# Side-chain swaps in a minibinder against Golgi SNAP receptor complex member 1

The target is Golgi SNAP receptor complex member 1 from Pentapetalae, a SNARE protein involved in membrane traffic. The sequence used here may represent a single domain.

Target sequence: MEVSSSWDALRKQARKLEAQLDEQMNSYRKVVSTKVSTKSDTTETDLESGIDQLLKQLQQLNSQMQAWVSSGGSEMVSHTLTRHQEILQDLTQVLWVLNQ

Its binding site is a helical surface that mixes basic, acidic and nonpolar side chains. The starting design is an 82-residue minibinder that meets this surface with its second and third helices.

Starting sequence: PSRAARRVERILRRRLAAFRRALRSGAYGAGQRREARQRAFQLYVEAFAFLRRFGEELSRESRREFHRALDELDDIIIALSQ

A model of the two together, with the target as the first chain:
């Protein structure tokens, strides 16, 4: 088992999900802000559901990264973990605000 | 964005570009791996601190560009730690 491969895999998976979430969050924001019609409620609901699923997956990845760091991560790895935790927090906050 | 954010962003982008040029030009040979890693880590910390402080003032595209730069620096640091 290669230590760099497991951390690297988690980090790369998290970045992939974060990029997907950024794109979907941008789409969701536009749909919510334009209020095109009642028919757009189906599109809005689909986007929200997809975002919720991706956030749950990202939460799981962040928990796994935290466990990795807790087992003996380096200074650089700890900084990278902090970055990903803050991205998750920001994305979760944006969704919460948009649902109010 | 504020004048402060624009000033810091310009400085940071210049530093990132200089580091990329140094890597491409071979300024960091085998004997300078530790030095290159340390510089990459310094730039990572600086870019992340910039995003934490000024991220809300940046365009979506600029935020994405800085996150891509941080990903690149992560890759470099890992490669230089082998």
């Amino acid at each position: 088992m290669e230590v760099s491969s497991s951390w690297d895999a988690l980090r790369k998976q998290a970045r992939k999900l974060e990029a997907q979430l950024d794109e979907q969050m941008n789409s969701y924001r536009k749909v919510v802000s334009t209020k095109v019609s009642t028919k757009s409620d189906t599109t809005e609901t689909d986007l929200e559901s997809g975002i919720d699923q991706l956030l749950k997956q990202l939460q799981q990845l962040n928990s796994q990264m935290q466990a990795w760091v807790s087992s003996g991560g380096s200074e650089m790895v700890s900084h990278t973990l902090t970055r990903h935790q803050e991205i998750l927090q920001d994305l979760t906050q944006v969704l919460w605000v948009l649902n109010q | 964005p504020s004048r402060a954010a624009r000033r810091v962003e310009r400085i940071l982008r210049r530093r990132l570009a200089a580091f990329r040029r140094a890597l491409r030009s071979g300024a960091y040979g085998a004997g300078q791996r530790r030095e290159a890693r340390q510089r990459a880590f310094q730039l990572y910390v600086e870019a992340f601190a910039f995003l934490r402080r000024f991220g809300e003032e940046l365009s979506r595209e600029s935020r994405r560009e800085f996150h891509r730069a941080l990903d690149e620096l992560d890759d470099i640091i890992i490669a230089l730690s082998q």

All structures and binding effects described here are computed, and none has been measured. Each trial makes one swap in the current lead, the best design up to that point, and is judged against it.

## Trial 1: E65R

Predicted affinity after E65R stands far below that of the starting design. Neither glutamate nor arginine at this helix 3 position keeps a lasting contact with the target. The binder nevertheless shifts, and its Y44, R60 and D74 lose interactions with target H79, N26 and T80, respectively. The charge reversal may act indirectly, since local contacts do not explain the drop.

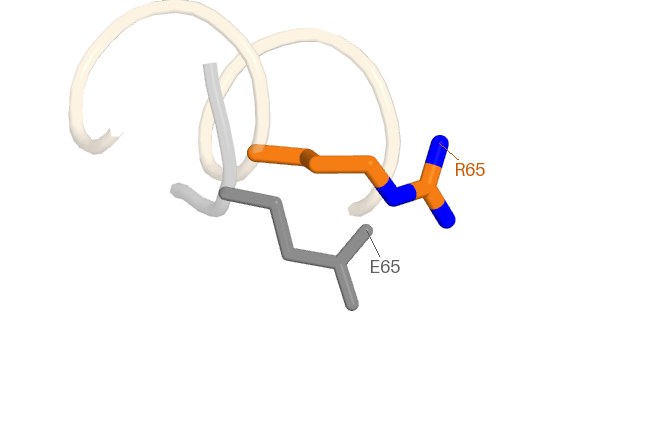
E65R is shown with the old side chain in gray and the new in orange; target residues, blue in other close-ups, are too distant to appear. Only one of the repeated predictions is pictured each time, with dashes for its possible hydrogen bonds; the description keeps to bonds found in a majority of the models.

## Trial 2: R37Y

What R37Y produces is much weaker predicted binding. Binder R37, on helix 2, has no consistent partner on the target, yet with tyrosine there the binder cannot be placed reliably. The contacts offer no explanation.

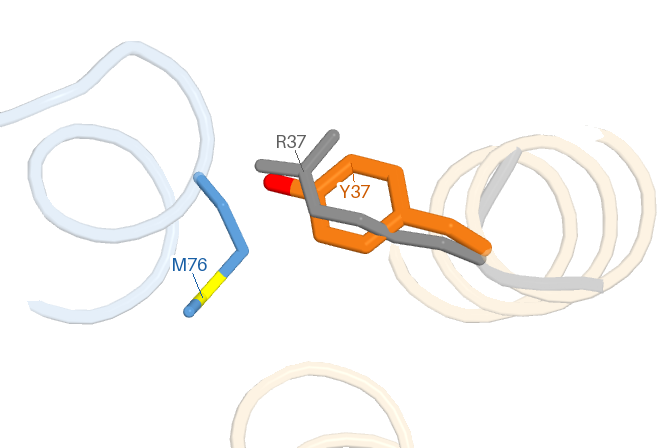
R37Y is overlaid on the earlier design's pose, with target M76.

## Trial 3: I78F

With I78F present, the binder's hold on the target is expected to loosen. Binder I78, on helix 3, only grazes target W7, D8 and R11. The larger phenylalanine rests against these residues, but the binder adopts a different pose. Accommodating the ring may cost this design more than the added contact returns.

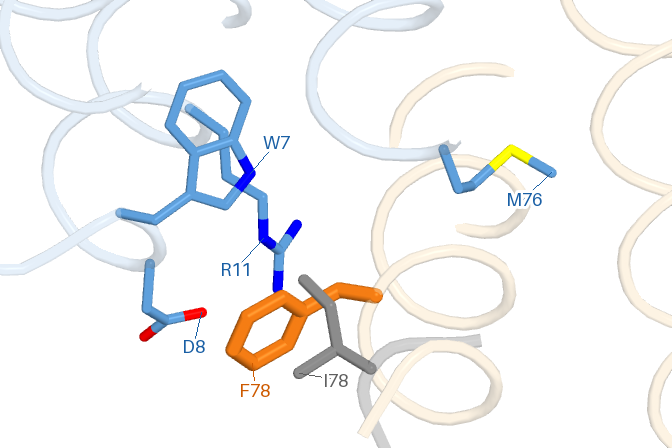
I78F is shown with target W7, D8, R11 and M76.

## Trial 4: R52N

Computed affinity after R52N falls far below that of the current lead. Binder R52, on helix 2, lies against target E86 and forms a salt bridge with it. Asparagine is shorter and neutral, and the variant has no dependable pose, which suggests that the charge pair helps anchor this helix.

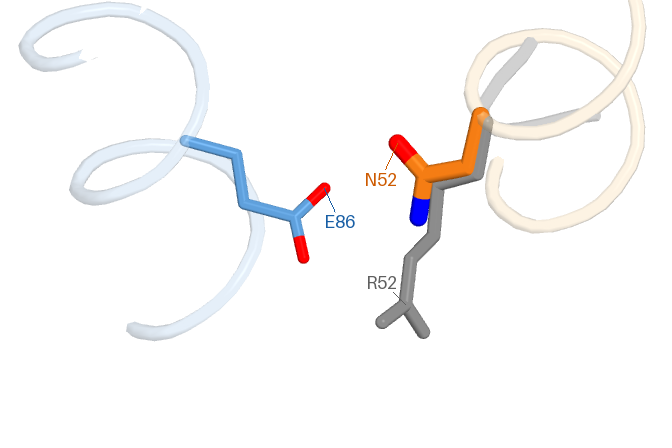
R52N is overlaid on the earlier design's pose, with target E86.

## Trial 5: H67R

H67R produces much weaker binding in the model. Binder H67, on helix 3, hydrogen-bonds with target R83, including through the backbone, and leans on target I87. The variant's placement is uncertain. A long, positive arginine probably suits the space beside target R83 less well than a compact, largely neutral ring does.

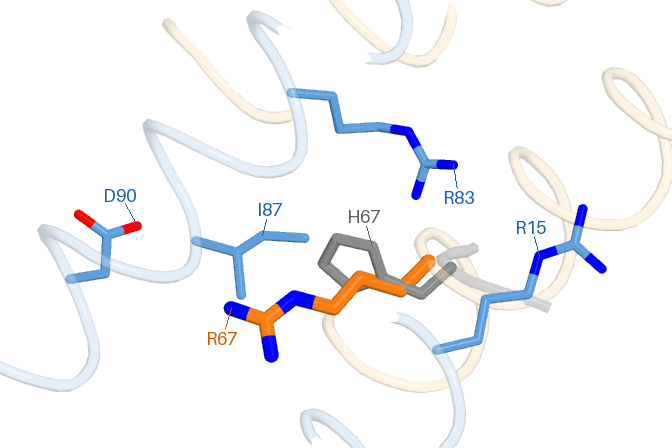
H67R is shown with target R15, R83, I87 and D90.

## Trial 6: R60H

Once R60H is present, the predicted hold loosens. Binder R60, on helix 3, forms salt bridges with target D22 and E23 and touches N26. Histidine merely brushes target D22, and binder D74 also loses its salt bridge to target R11. The swap appears to give up charge pairing with little in exchange.

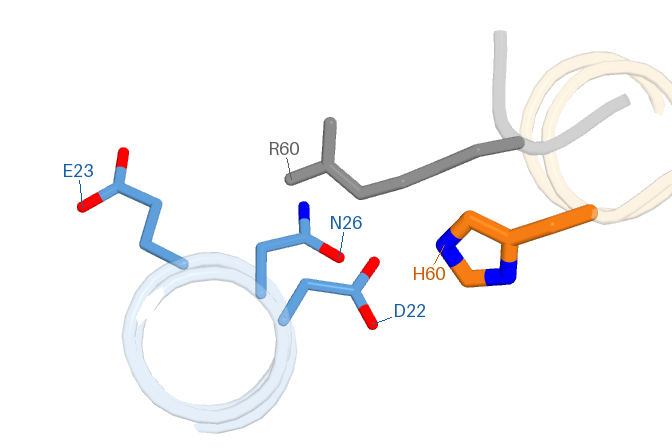
R60H is shown with target D22, E23 and N26.

## Trial 7: R60Y

Predicted affinity after R60Y stands above that of the current lead. Tyrosine gives up the arginine's salt bridges to target D22 and E23, but it hydrogen-bonds to D22 and settles against target L91 and V94. Binder R64 also gains contact with target D22, while binder D74 loses its bridge to target R11.

Histidine forfeits the same salt bridges, so the difference probably lies in what tyrosine adds: a larger ring for the nonpolar patch and a hydroxyl for the nearby acid. R60Y is carried forward.

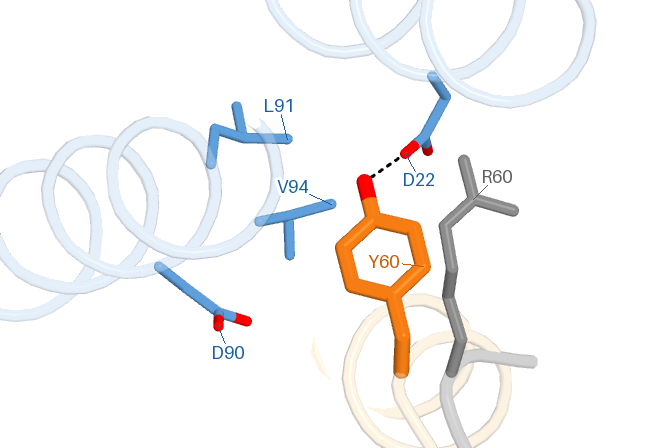
R60Y is shown with target D22, D90, L91 and V94, with the old binder overlaid on the new pose.

## Trial 8: R63E

What R63E yields is far weaker computed binding. In the current lead, R63 on helix 3 forms a salt bridge with target D90. Glutamate would set one acid against another, a likely reason that no trustworthy pose emerges.

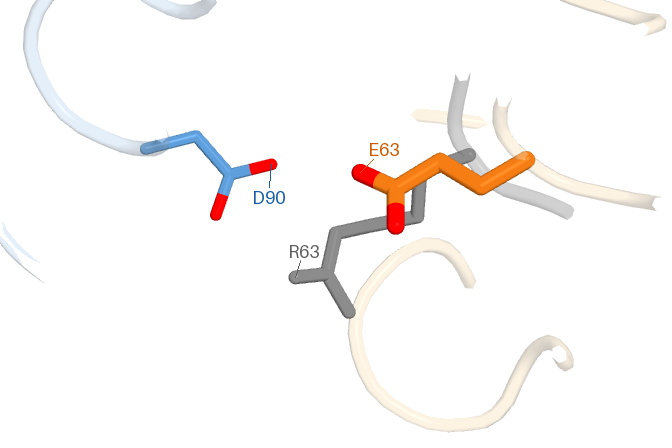
R63E is overlaid on the earlier design's pose, with target D90.

## Trial 9: D74E

With D74E in place, the binder's grip is predicted to slacken. Binder D74, on helix 3, touches target R11, hydrogen-bonds to T80 and forms a salt bridge with R83. Glutamate keeps these interactions and adds a bridge to R11.

On helix 2, however, binder F41 loses contact with target E75 and H79, and binder F48 trades target E86 for H79. The extra methylene may nudge the binder enough that a local gain is paid for across the interface.

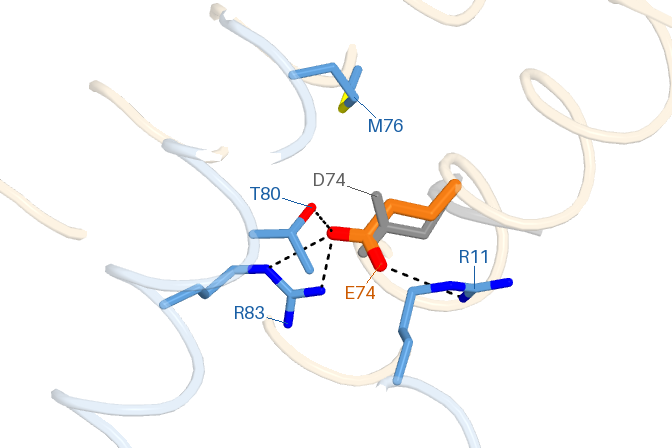
D74E is shown with target R11, M76, T80 and R83.

## Trial 10: R52I

Modelled affinity after R52I lies far below that of the current lead. The salt bridge to target E86 disappears and the binder sits differently, with I52 against target L21, D22 and L91 and a backbone hydrogen bond to target R29. Both a polar and a nonpolar replacement fare badly here, which points to a need for arginine's charge, its reach or both.

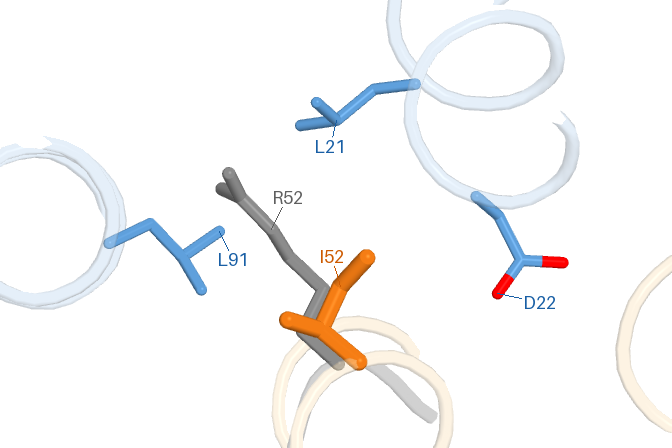
R52I is shown with target L21, D22 and L91, with the old binder overlaid on the new pose.

## Trial 11: D71L

D71L brings much weaker predicted binding. Binder D71, on helix 3, forms salt bridges with target R15 and R83, although it also sits near the like charge of target E18. With leucine, the binder's position is unresolved. Pairing with the arginines seems to matter more than any relief from that repulsion.

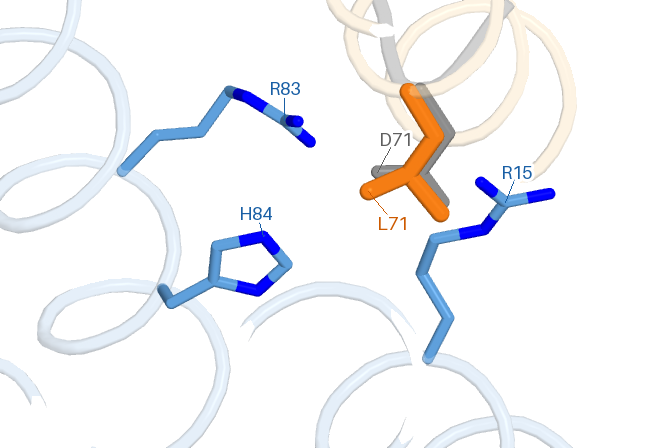
D71L is overlaid on the earlier design's pose, with target R15, R83 and H84.

## Trial 12: I78F

When I78F is added to the current lead, the hold is predicted to tighten. Binder I78 contacts target R11, whereas the broader phenylalanine covers both D8 and R11. Binder D71 gains a backbone hydrogen bond to target R15, and binder D74 gains salt bridges to target R11 and R15. In exchange, binder R64 lets go of target D22, and binder D74 no longer rests on target T80.

The same swap is unfavorable in trial 3, and the only sequence difference is R60Y. Binder Y60 may seat helix 3 so that the ring fits without forcing another pose. I78F is carried forward alongside R60Y.

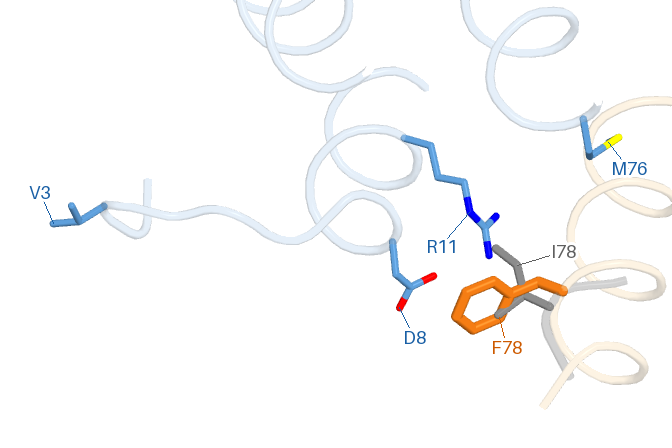
I78F is shown with target V3, D8, R11 and M76.

## Trial 13: D74R

Expected affinity after D74R stands below that of the current lead. Binder D74 now touches target M76 and pairs with target R11 and R15. Arginine instead ends up, in a different pose, bridging to target D90 and touching V94. Repulsion from the target's arginines plausibly drives the move, and the new salt bridge does not appear to compensate.

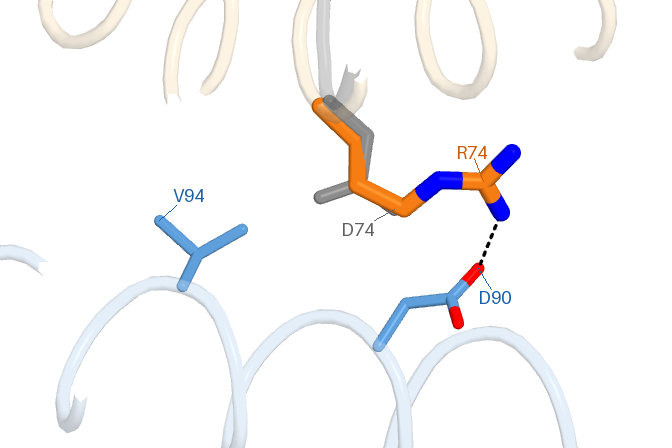
D74R is shown with target D90 and V94, with the old binder overlaid on the new pose.

## Trial 14: D74T

What D74T produces is far weaker modelled binding. Threonine is small and polar, but it cannot reproduce the aspartate's salt bridges to target R11 and R15, and no reliable arrangement of the complex is found. Polarity without negative charge seems insufficient here.

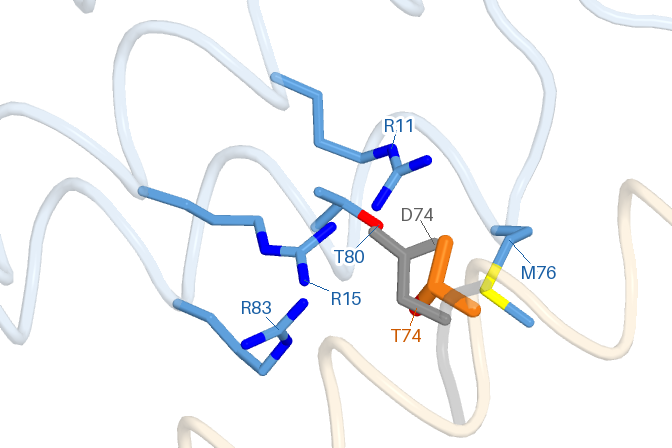
D74T is shown with target R11, R15, M76, T80 and R83.

## Trial 15: R37Y

With R37Y in the current lead, the predicted hold stays about the same. Neither side chain engages the target consistently, and binder D74 loses its contact with target M76. The large penalty of trial 2 is absent, perhaps because the interface is now more tolerant, though the roles of R60Y and I78F cannot be separated. The swap is not kept.

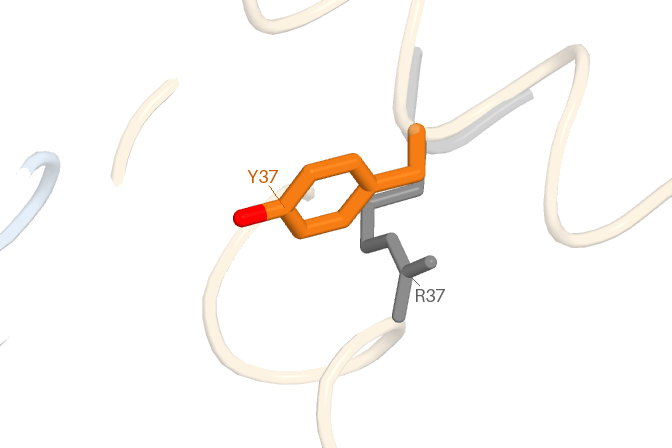
R37Y is shown with no target residue near enough to draw.

## Trial 16: D74F

Computed affinity after D74F drops far below that of the current lead. Phenylalanine removes the charge that pairs with target R11 and R15 and adds considerable bulk, leaving the binder's placement in doubt. Taken with the glutamate, arginine and threonine variants, this suggests that position 74 needs a side chain that is both short and acidic.

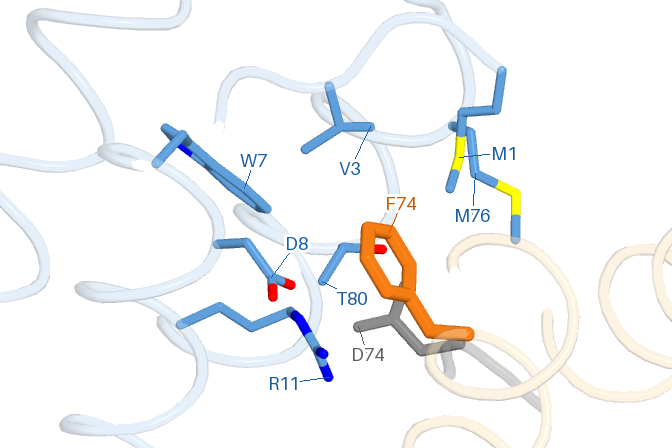
D74F is shown with target M1, V3, W7, D8, R11, M76 and T80.

## The design with R60Y and I78F

The best design overall comes from trial 12 and carries R60Y and I78F. Its predicted binding is far better than that of the starting design, and its interface is modelled with confidence.

Final sequence: PSRAARRVERILRRRLAAFRRALRSGAYGAGQRREARQRAFQLYVEAFAFLRRFGEELSYESRREFHRALDELDDIIFALSQ

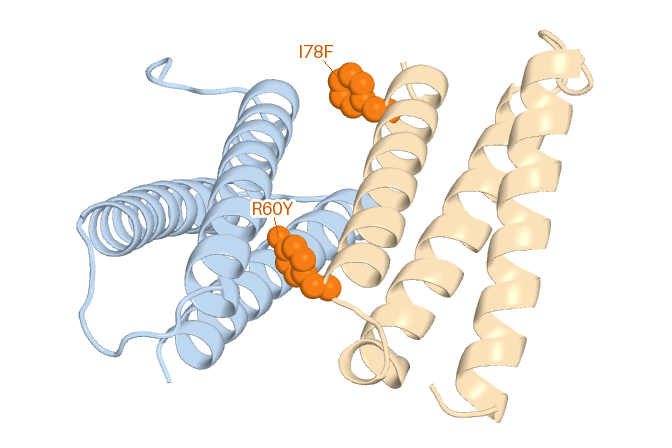
The final complex shows the target in pale blue and the binder in pale orange, with the side chains changed by R60Y and I78F as orange spheres.

## What this target wants from a binder

Along helix 3, the predictions favor matched charges flanked by aromatic rings. Aspartates at binder positions 71 and 74 meet the basic patch of target R11, R15 and R83, supported by binder D75, which is untested. Binder H67 supplies a compact hydrogen-bonding partner for target R83, and binder R63 complements target D90. At one end, binder Y60 serves both target D22 and the nonpolar L91 and V94. At the other, binder F78 covers target D8 and R11, a benefit seen only with Y60 present.

On helix 2, the predictions favor arginine at position 52, opposite target E86. Binder F41, Y44 and F48 line the target helix from E75 to E86, while binder L70 and I77 reach target R83 and M76 from helix 3. Their importance is inferred from contacts alone.

The swaps to avoid are those that neutralize or reverse the paired charges at binder positions 52, 63, 71 and 74, lengthen the acid at 74, or put arginine at 65 or 67 or histidine at 60. Extra local contact is no sure predicted gain when the rest of the interface moves, so each swap is best judged in the design that will carry it.